Biochemist: The target is a DUF600 family protein from Tsukamurella: MDPEKVSSLQEQAARSLFEAVNSLDEWQSAEFRFEIVGGYASEATLVDGDPNIVSAPIDIGGWLYELRTEMATPSGPWFTCTLSLTPSGEFGYNFDYDTEPKWDGGPRPSDDEYERDLQEFPRSQEDVPEWFPSNLSERS

The starting nanobody, numbered sequentially, is: QVQLVESGGGLVRTGGSLRLSCAASGSSYPIGEVKWYRQAPGLQREWIATIEGDGSTDYASSVEGRFTGSRENEETVYLYLNNLEPEDTAVYYCEVSFRGMPLHYWGQGTQVTVSS

Predicted structure:
């Protein structure tokens, strides 16, 4: 993990989110939720808890994909990133390594995406989340 | 919500036609490969078409000859549904890859209903 690259990616994503929401007249909090397995991603932007106010640029997902790669440990990567933002420009991050993403009510990833995730981020079987499909490595 | 939007669904009679669109806006990355799927109530999701970045297309046998995919530009892909039958009633989804970024996203779907 390169701390300067991690910090730079976090700042780029936060700046882009701020630009997307700062055009609004009044807001108190913004949150960008990013869920990912392999290359399958889902995003939601909430302004004061409302997911229907603004959409953030897809480009934020690209930076968070790189961030995930930089942050991954021998036990695996995170699966949900939540970027929080205030009107003053203060931001914070939360990363979830354990909970199955909800995919905003859409379809879950295909088994190929879970296989991709294990190939990109090798880990022992005990570190594979229990919600991953069974027998992925034994499929042809 | 992702800025990926399917549209163009609706109610149509047997033999009718619809044009579905799959559009992404606000992205610095052009749309690459687009896959179309549909899901009828109580059934599994079915792949029906792939439109590649170069415009080449491939179709499931269930729709080949009736459905045609095309790229409008770097932000929009269409799926033309012709000679529709009641069995084509489903929610239609696009799955979009982006060139220059190793991610792909699903839209929330558009309903197609074919009446007799």
């Amino acid at each position: 993990m390169d701390p300067e690259k991690v910090s730079s990616l976090q700042e780029q994503a936060a700046r882009s989110l701020f630009e997307a929401v700062n055009s609004l007249d009044e807001w108190q909090s913004a949150e960008f939720r990013f869920e990912i397995v392999g290359g399958y991603a889902s995003e939601a932007t909430l302004v004061d808890g409302d997911p229907n106010i603004v959409s953030a640029p897809i480009d934020i997902g690209g930076w968070l994909y790189e961030l995930r790669t930089e942050m991954a440990t021998p036990s695996g990567p995170w699966f949900t990133c939540t970027l929080s933002l205030t009107p003053s420009g203060e931001f914070g991050y939360n990363f979830d390594y354990d909970t199955e993403p909800k995919w905003d009510g859409g379809p879950r990833p295909s088994d190929d995406e879970y296989e991709r995730d294990l190939q990109e981020f090798p880990r022992s079987q005990e570190d594979v989340p229990e919600w991953f499909p069974s027998n992925l490595s034994e499929r042809s | 919500q992702v800025q990926l939007v399917e549209s163009g669904g609706g109610l149509v009679r047997t033999g009718g036609s619809l044009r579905l669109s799959c559009a992404a806006s606000g992205s610095s990355y052009p749309i690459g490969e687009v896959k179309w799927y549909r899901q009828a109530p109580g059934l599994q999701r079915e792949w029906i078409a792939t439109i590649e970045g170069d415009g080449s297309t491939d179709y499931a046998s269930s729709v080949e000859g009736r459905f045609t995919g095309s790229r409008e530009n770097e932000e929009t892909v269409y799926l033309y549904l012709n000679n529709l039958e009641p069995e084509d009633t489903a929610v239609y989804y696009c799955e979009v890859s982006f060139r220059g970024m190793p991610l792909h996203y699903w839209g929330q779907g558009t309903q197609v209903t074919v009446s007799s």

Structural biologist: Every structure and change in binding discussed here is a prediction, with no measurement behind it.

Biochemist: What does P to L at binder position 102 do?

Structural biologist: It underperforms the starting design in silico by a wide margin. In CDR3, P102 rests against the target's Y65, and its backbone hydrogen-bonds to the target's R116. With leucine, no reliable complex emerges, perhaps because proline's ring holds the loop in shape. The starting design remains our template, the best so far.

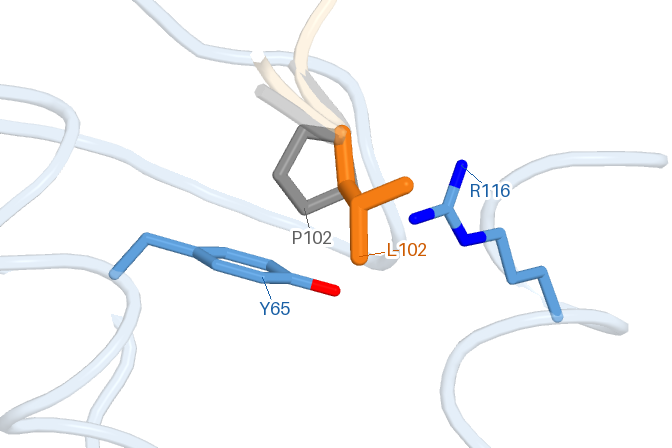
P to L at 102 beside target Y65 and R116, with the old side chain gray, the new orange and target residues blue. Throughout, dashed lines are the polar contacts of just the one model drawn; the text follows the consensus of the predictions, so the two can differ.

Biochemist: And Y to R at position 29, in CDR1?

Structural biologist: It ties with the template in silico, so tyrosine stays. Y29 lies against the target's D59, whereas arginine forms a salt bridge with it and reaches the neighboring I58. The binder's P102 loses its hydrogen bond, which may offset the gain.

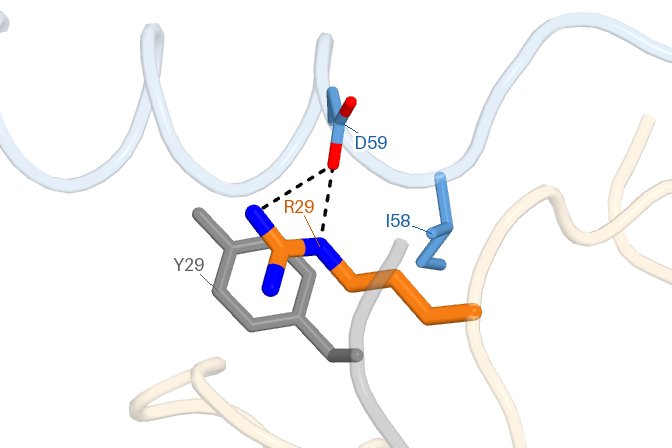
Y to R at 29, with target I58 and D59.

Biochemist: What about S to T at position 28?

Structural biologist: The prediction is essentially unchanged, and serine stays. Both residues carry a hydroxyl and hydrogen-bond to the target's D59 through backbone and side chain. Threonine's extra contact there brings no evident benefit.

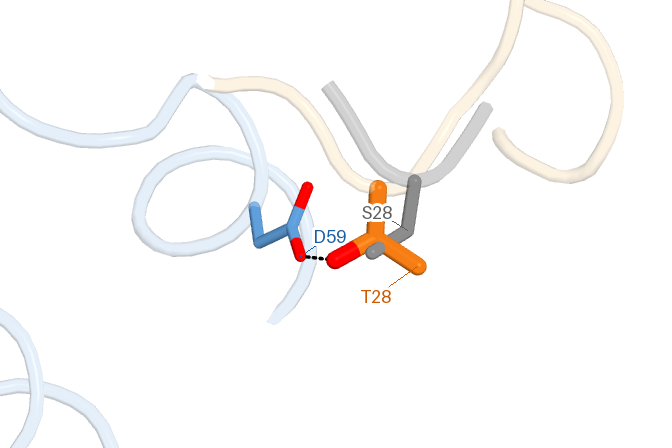
S to T at 28, with target D59.

Biochemist: Suppose we combine S to R at 27, S to A at 28 and L to G at 103.

Structural biologist: That variant severely underperforms in silico and has no dependable pose. Alanine removes the hydroxyl at 28, and arginine replaces a serine at the interface's edge. Glycine strips away the leucine that nestles among the target's F34, G39, A41, G61 and Y65. Emptying that hydrophobic pocket is a plausible cause, though the mutations cannot be separated.

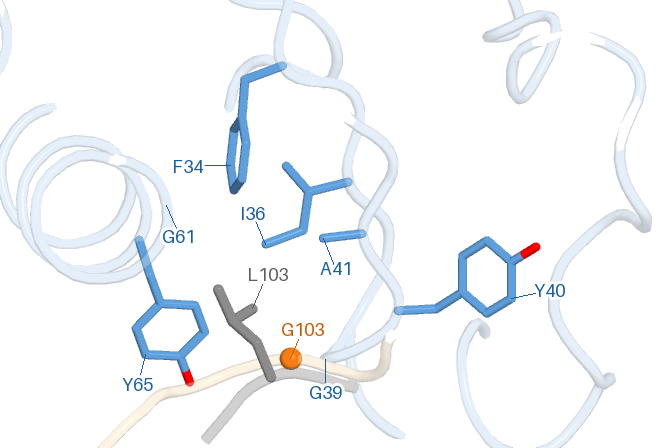
L to G at 103, laid onto the template's pose, with target F34, G39, A41, G61 and Y65.

Biochemist: How about S to I at 27, P to A at 102 and H to S at 104?

Structural biologist: In silico it underperforms badly, with no trustworthy placement. The template's H104 pairs its backbone with the target's G39 and A41, contacts Y40 and hydrogen-bonds to E113. Shrinking it while removing the proline may loosen CDR3, but no single mutation can be blamed.

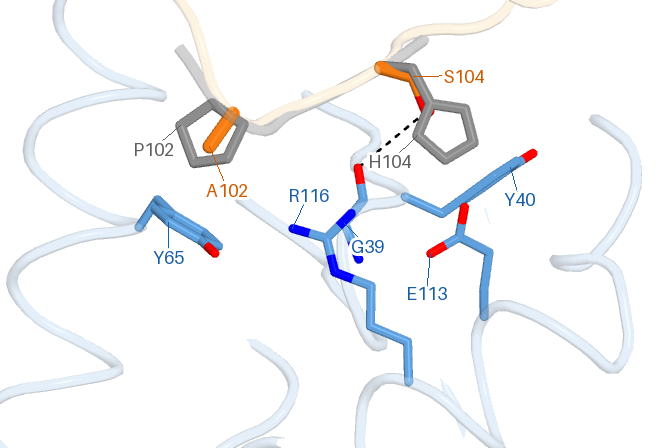
H to S at 104 and P to A at 102, with target G39, Y40, Y65, E113 and R116.

Biochemist: What happens with Y to W at position 105?

Structural biologist: Tryptophan underperforms in silico. The CDR3 tyrosine lies across the target's A41, E43 and I58 and hydrogen-bonds to E43. The larger ring keeps A41 and I58 but loses E43 altogether, suggesting that tyrosine's shape and hydroxyl fit better.

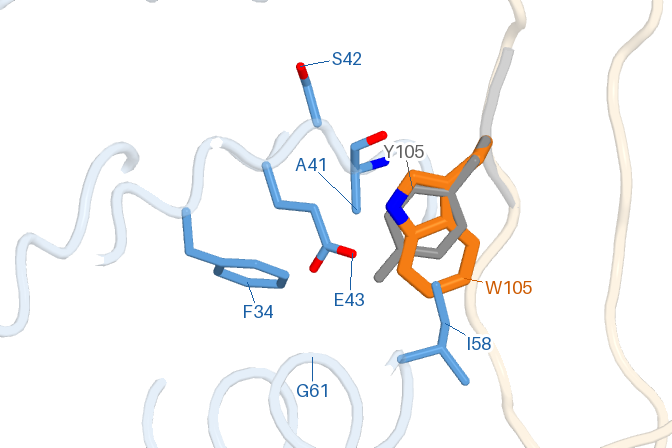
Y to W at 105, with target A41, E43 and I58.

Biochemist: And Y to N at position 29?

Structural biologist: The variant underperforms the template in silico. Where tyrosine leans on the target's D59, asparagine only grazes I58 and D59, probably because it is too short. A new hydrogen bond from the binder's Q1 to the backbone of target P51 does not compensate.

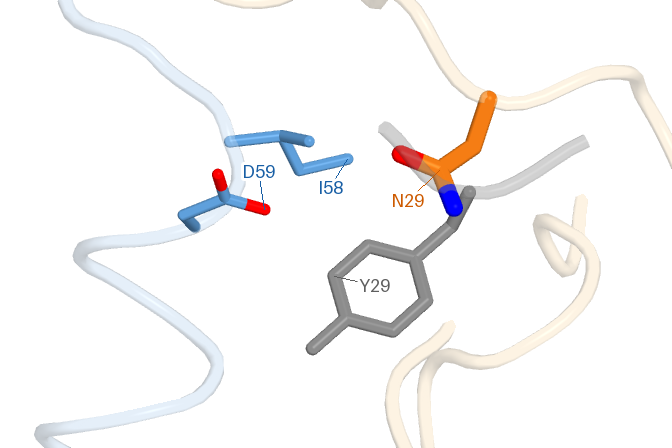
Y to N at 29, with target I58 and D59.

Biochemist: What does M to L at position 101 give?

Structural biologist: It outperforms in silico and becomes the template. The contacts do not readily explain why: methionine sits against the target's helical I58 and G62, while leucine merely brushes them. The binder's Q3 does gain contact with target P57, and a less flexible side chain might help.

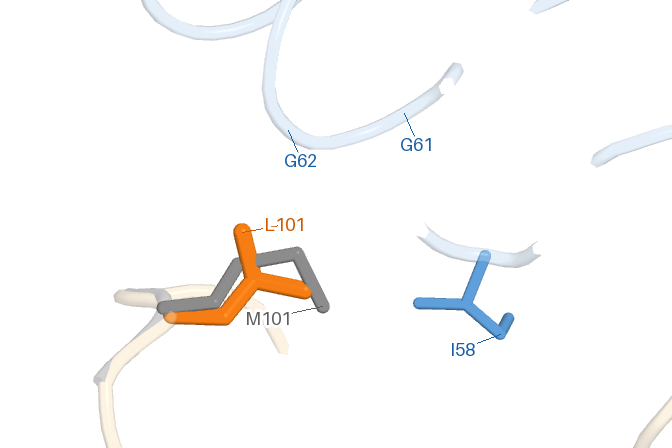
M to L at 101, with target I58, G61 and G62.

Biochemist: Now take G to R at 26, F to G at 98 and L to I at 103.

Structural biologist: Together they underperform heavily in silico. R26 gains a salt bridge to the target's E43 and contacts along S55 to P57, and isoleucine keeps leucine's pocket neighbors. But glycine gives up the ring covering the target's I58, and the binder's S28 loses its backbone bond to D59. Losing that hydrophobic cover may outweigh the additions.

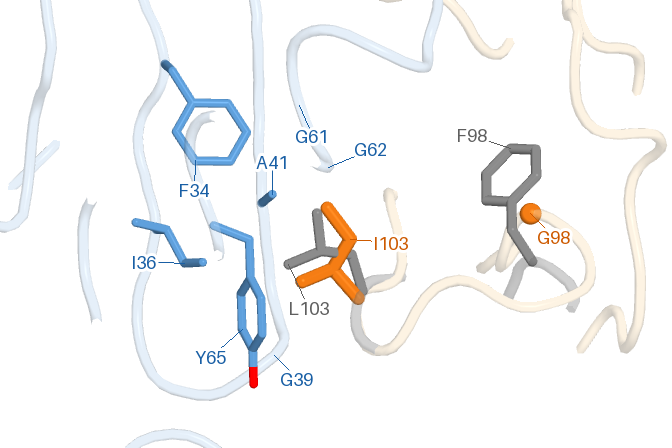
L to I at 103 and F to G at 98, with target F34, G39, G61 and Y65.

Biochemist: And Y to F at 29, F to L at 98 and L to T at 103?

Structural biologist: This set also underperforms sharply in silico, yielding no credible complex. It removes a hydroxyl near the target's D59, shrinks the cover over I58 and offers the hydrophobic pocket a smaller, polar residue. Any of these could contribute.

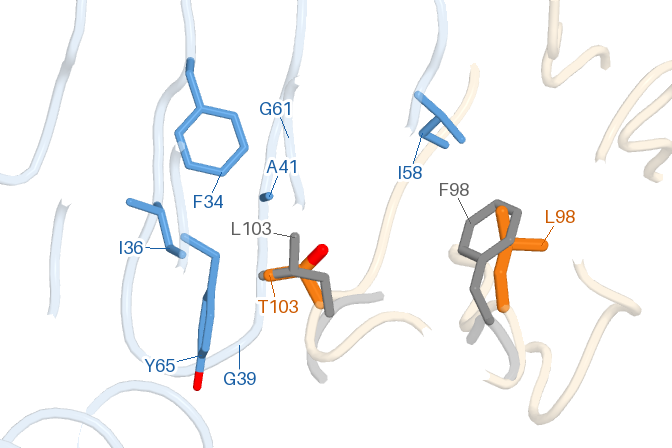
L to T at 103 and F to L at 98, with target F34, I58, G61 and Y65.

Biochemist: What about S to P at position 28?

Structural biologist: Proline underperforms in silico. It has neither a backbone NH nor a hydroxyl, so serine's hydrogen bonds to the target's D59 disappear, leaving a faint touch on I58. That loss is the likely cost, although nearby contacts shift too.

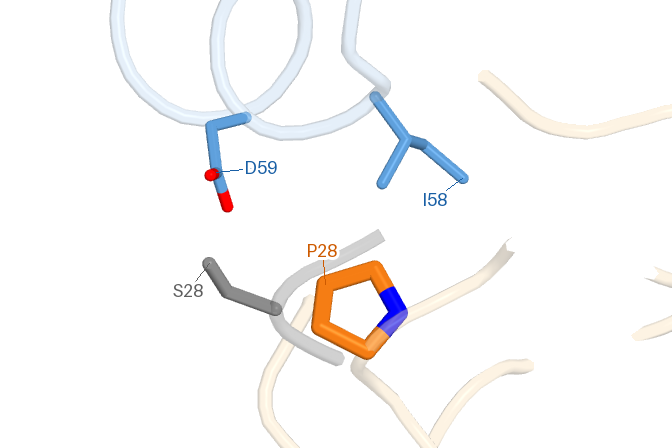
S to P at 28, with target I58 and D59.

Biochemist: How does Y to R at position 29 fare with L101 present?

Structural biologist: It again comes out level in silico and is not kept. Arginine trades tyrosine's simple contact with the target's D59 for a salt bridge and contact with I58. This time the binder's S28 loses its backbone bond to D59, possibly cancelling the benefit.

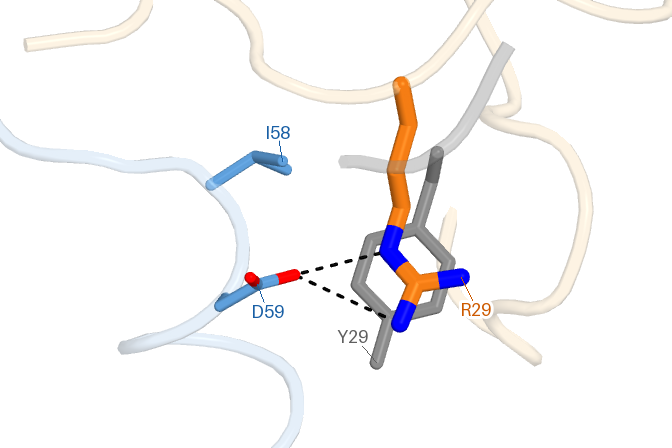
Y to R at 29 in the L101 template, with target I58 and D59.

Biochemist: And Y to R at 29 together with E to R at 33 and F to Y at 98?

Structural biologist: The combination outperforms in silico, and all three enter the template. R29 makes its salt bridge, again with S28's backbone bond lost, and Y98 covers the target's I58 as phenylalanine did. R33 in CDR1 has no lasting target contact, nor did the glutamate, though positive charge may suit this acidic target. Since R29 alone was neutral, the gain seems to need at least one of its companions.

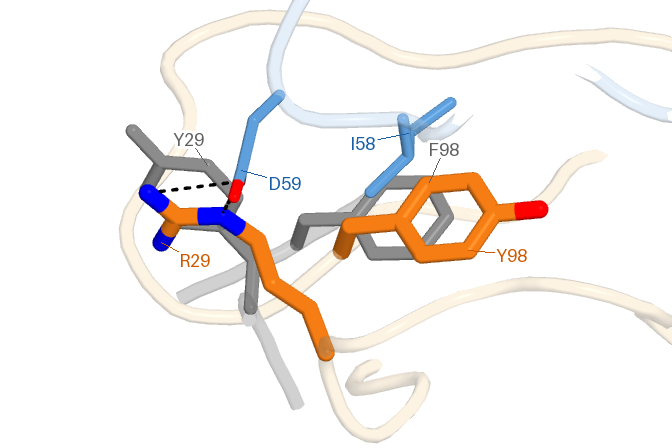
Y to R at 29 and F to Y at 98, with target I58 and D59.

Biochemist: What of S to Y at 27, P to R at 102 and L to I at 103?

Structural biologist: In silico this variant underperforms. Y27 adds contact with the target's P57 and I58, and I103 still fills the pocket. R102 preserves proline's contacts but brings positive charge close to the target's R116. Repulsion or lost rigidity could be responsible, though neither is isolated.

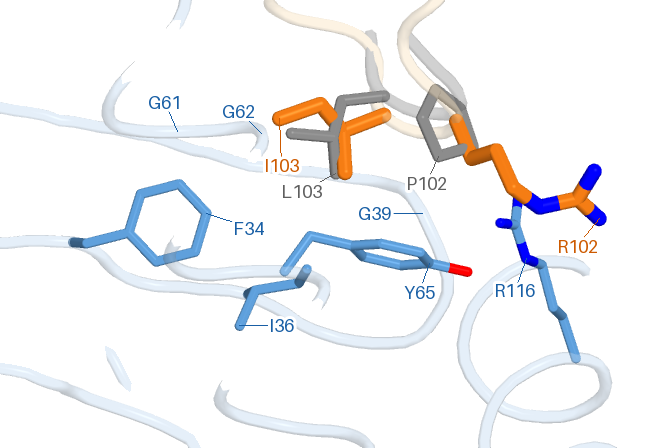
L to I at 103 and P to R at 102, with target F34, G61, Y65 and R116.

Biochemist: Suppose we revert R to Y at position 29.

Structural biologist: The reversion underperforms in silico, so arginine stays. Tyrosine touches the target's I58 and D59 but cannot form the salt bridge. Arginine thus helps alongside R33 and Y98, despite being neutral earlier, so its value appears to depend on context.

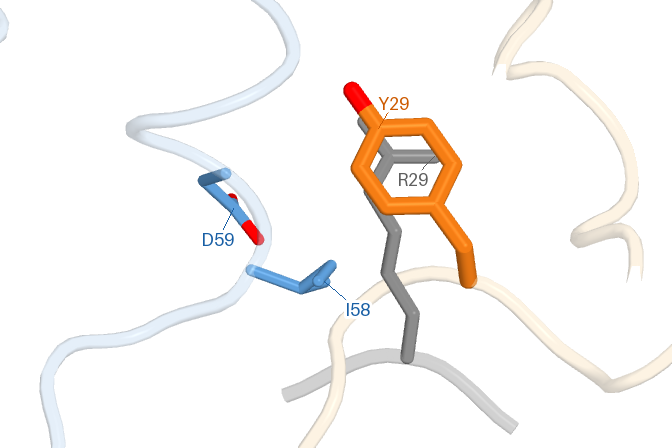
R to Y at 29, with target I58 and D59.

Biochemist: What does H to V at position 104 do?

Structural biologist: Valine outperforms in silico and joins the template. It keeps the backbone pairing with the target's G39 and A41 and the contact with Y40, but gives up E113. The binder's L103 gains contact with A41, while Y105 loses its hydrogen bond to E43. Valine favors extended backbones, which may suit pairing along the target's strand.

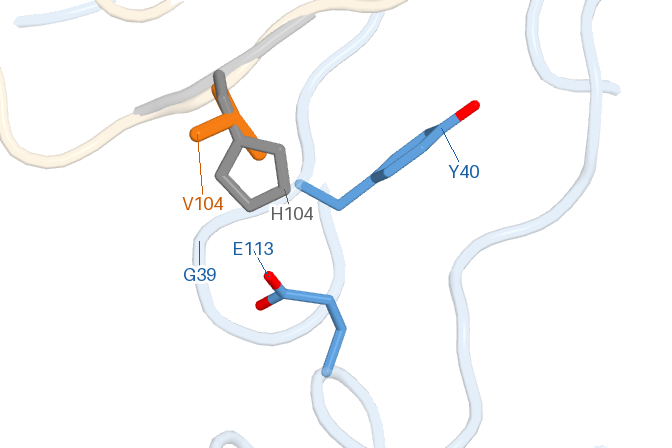
H to V at 104, with target G39, Y40 and E113.

Biochemist: And Y to D at position 105?

Structural biologist: Aspartate underperforms drastically in silico, and no convincing pose remains. It removes the ring spanning the target's A41, E43 and I58 and would put negative charge near E43, both probably costly.

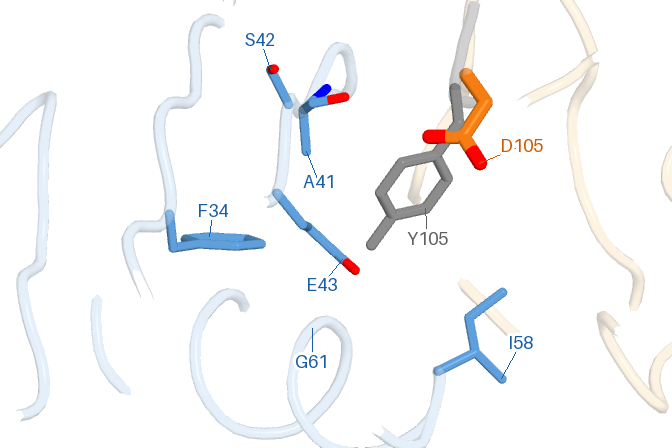
Y to D at 105, with target A41, E43 and I58.

Biochemist: Which design comes out best overall?

Structural biologist: The one carrying R29, R33, Y98, L101 and V104. It far outperforms the start in silico, with a confidently predicted interface: QVQLVESGGGLVRTGGSLRLSCAASGSSRPIGRVKWYRQAPGLQREWIATIEGDGSTDYASSVEGRFTGSRENEETVYLYLNNLEPEDTAVYYCEVSYRGLPLVYWGQGTQVTVSS

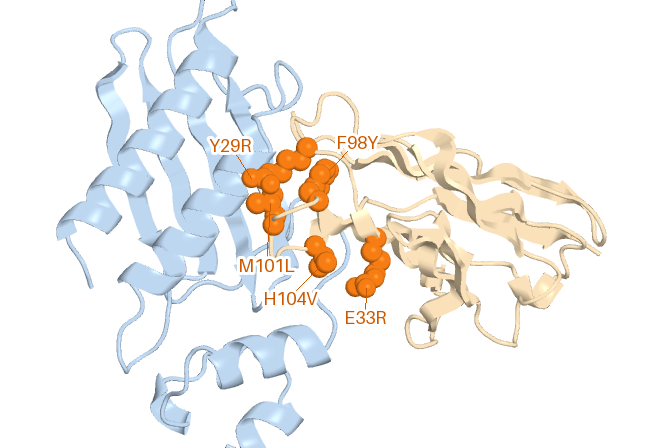
The final complex, target pale blue and binder pale orange, with side chains that differ from the start as orange spheres.

Biochemist: So what does this target want from a binder?

Structural biologist: The predictions favor a largely hydrophobic CDR3 paired along the target's strand. On the binder, that means proline at 102 beside Y65, leucine at 103 in the pocket between F34 and Y65, valine at 104 pairing with G39 and A41, and tyrosine at 105. An aromatic at 98 and leucine at 101 surround the target's I58, while framework W106 meets its Y40 and P107. In CDR1, they favor a small hydroxyl residue at 28 and, given R33 and Y98, arginine at 29 facing the target's D59.

They disfavor replacing P102, proline at 28, asparagine at 29, and tryptophan or especially aspartate at 105. Shrinking 98 or 103 also looks risky, though that evidence comes only from combined mutations.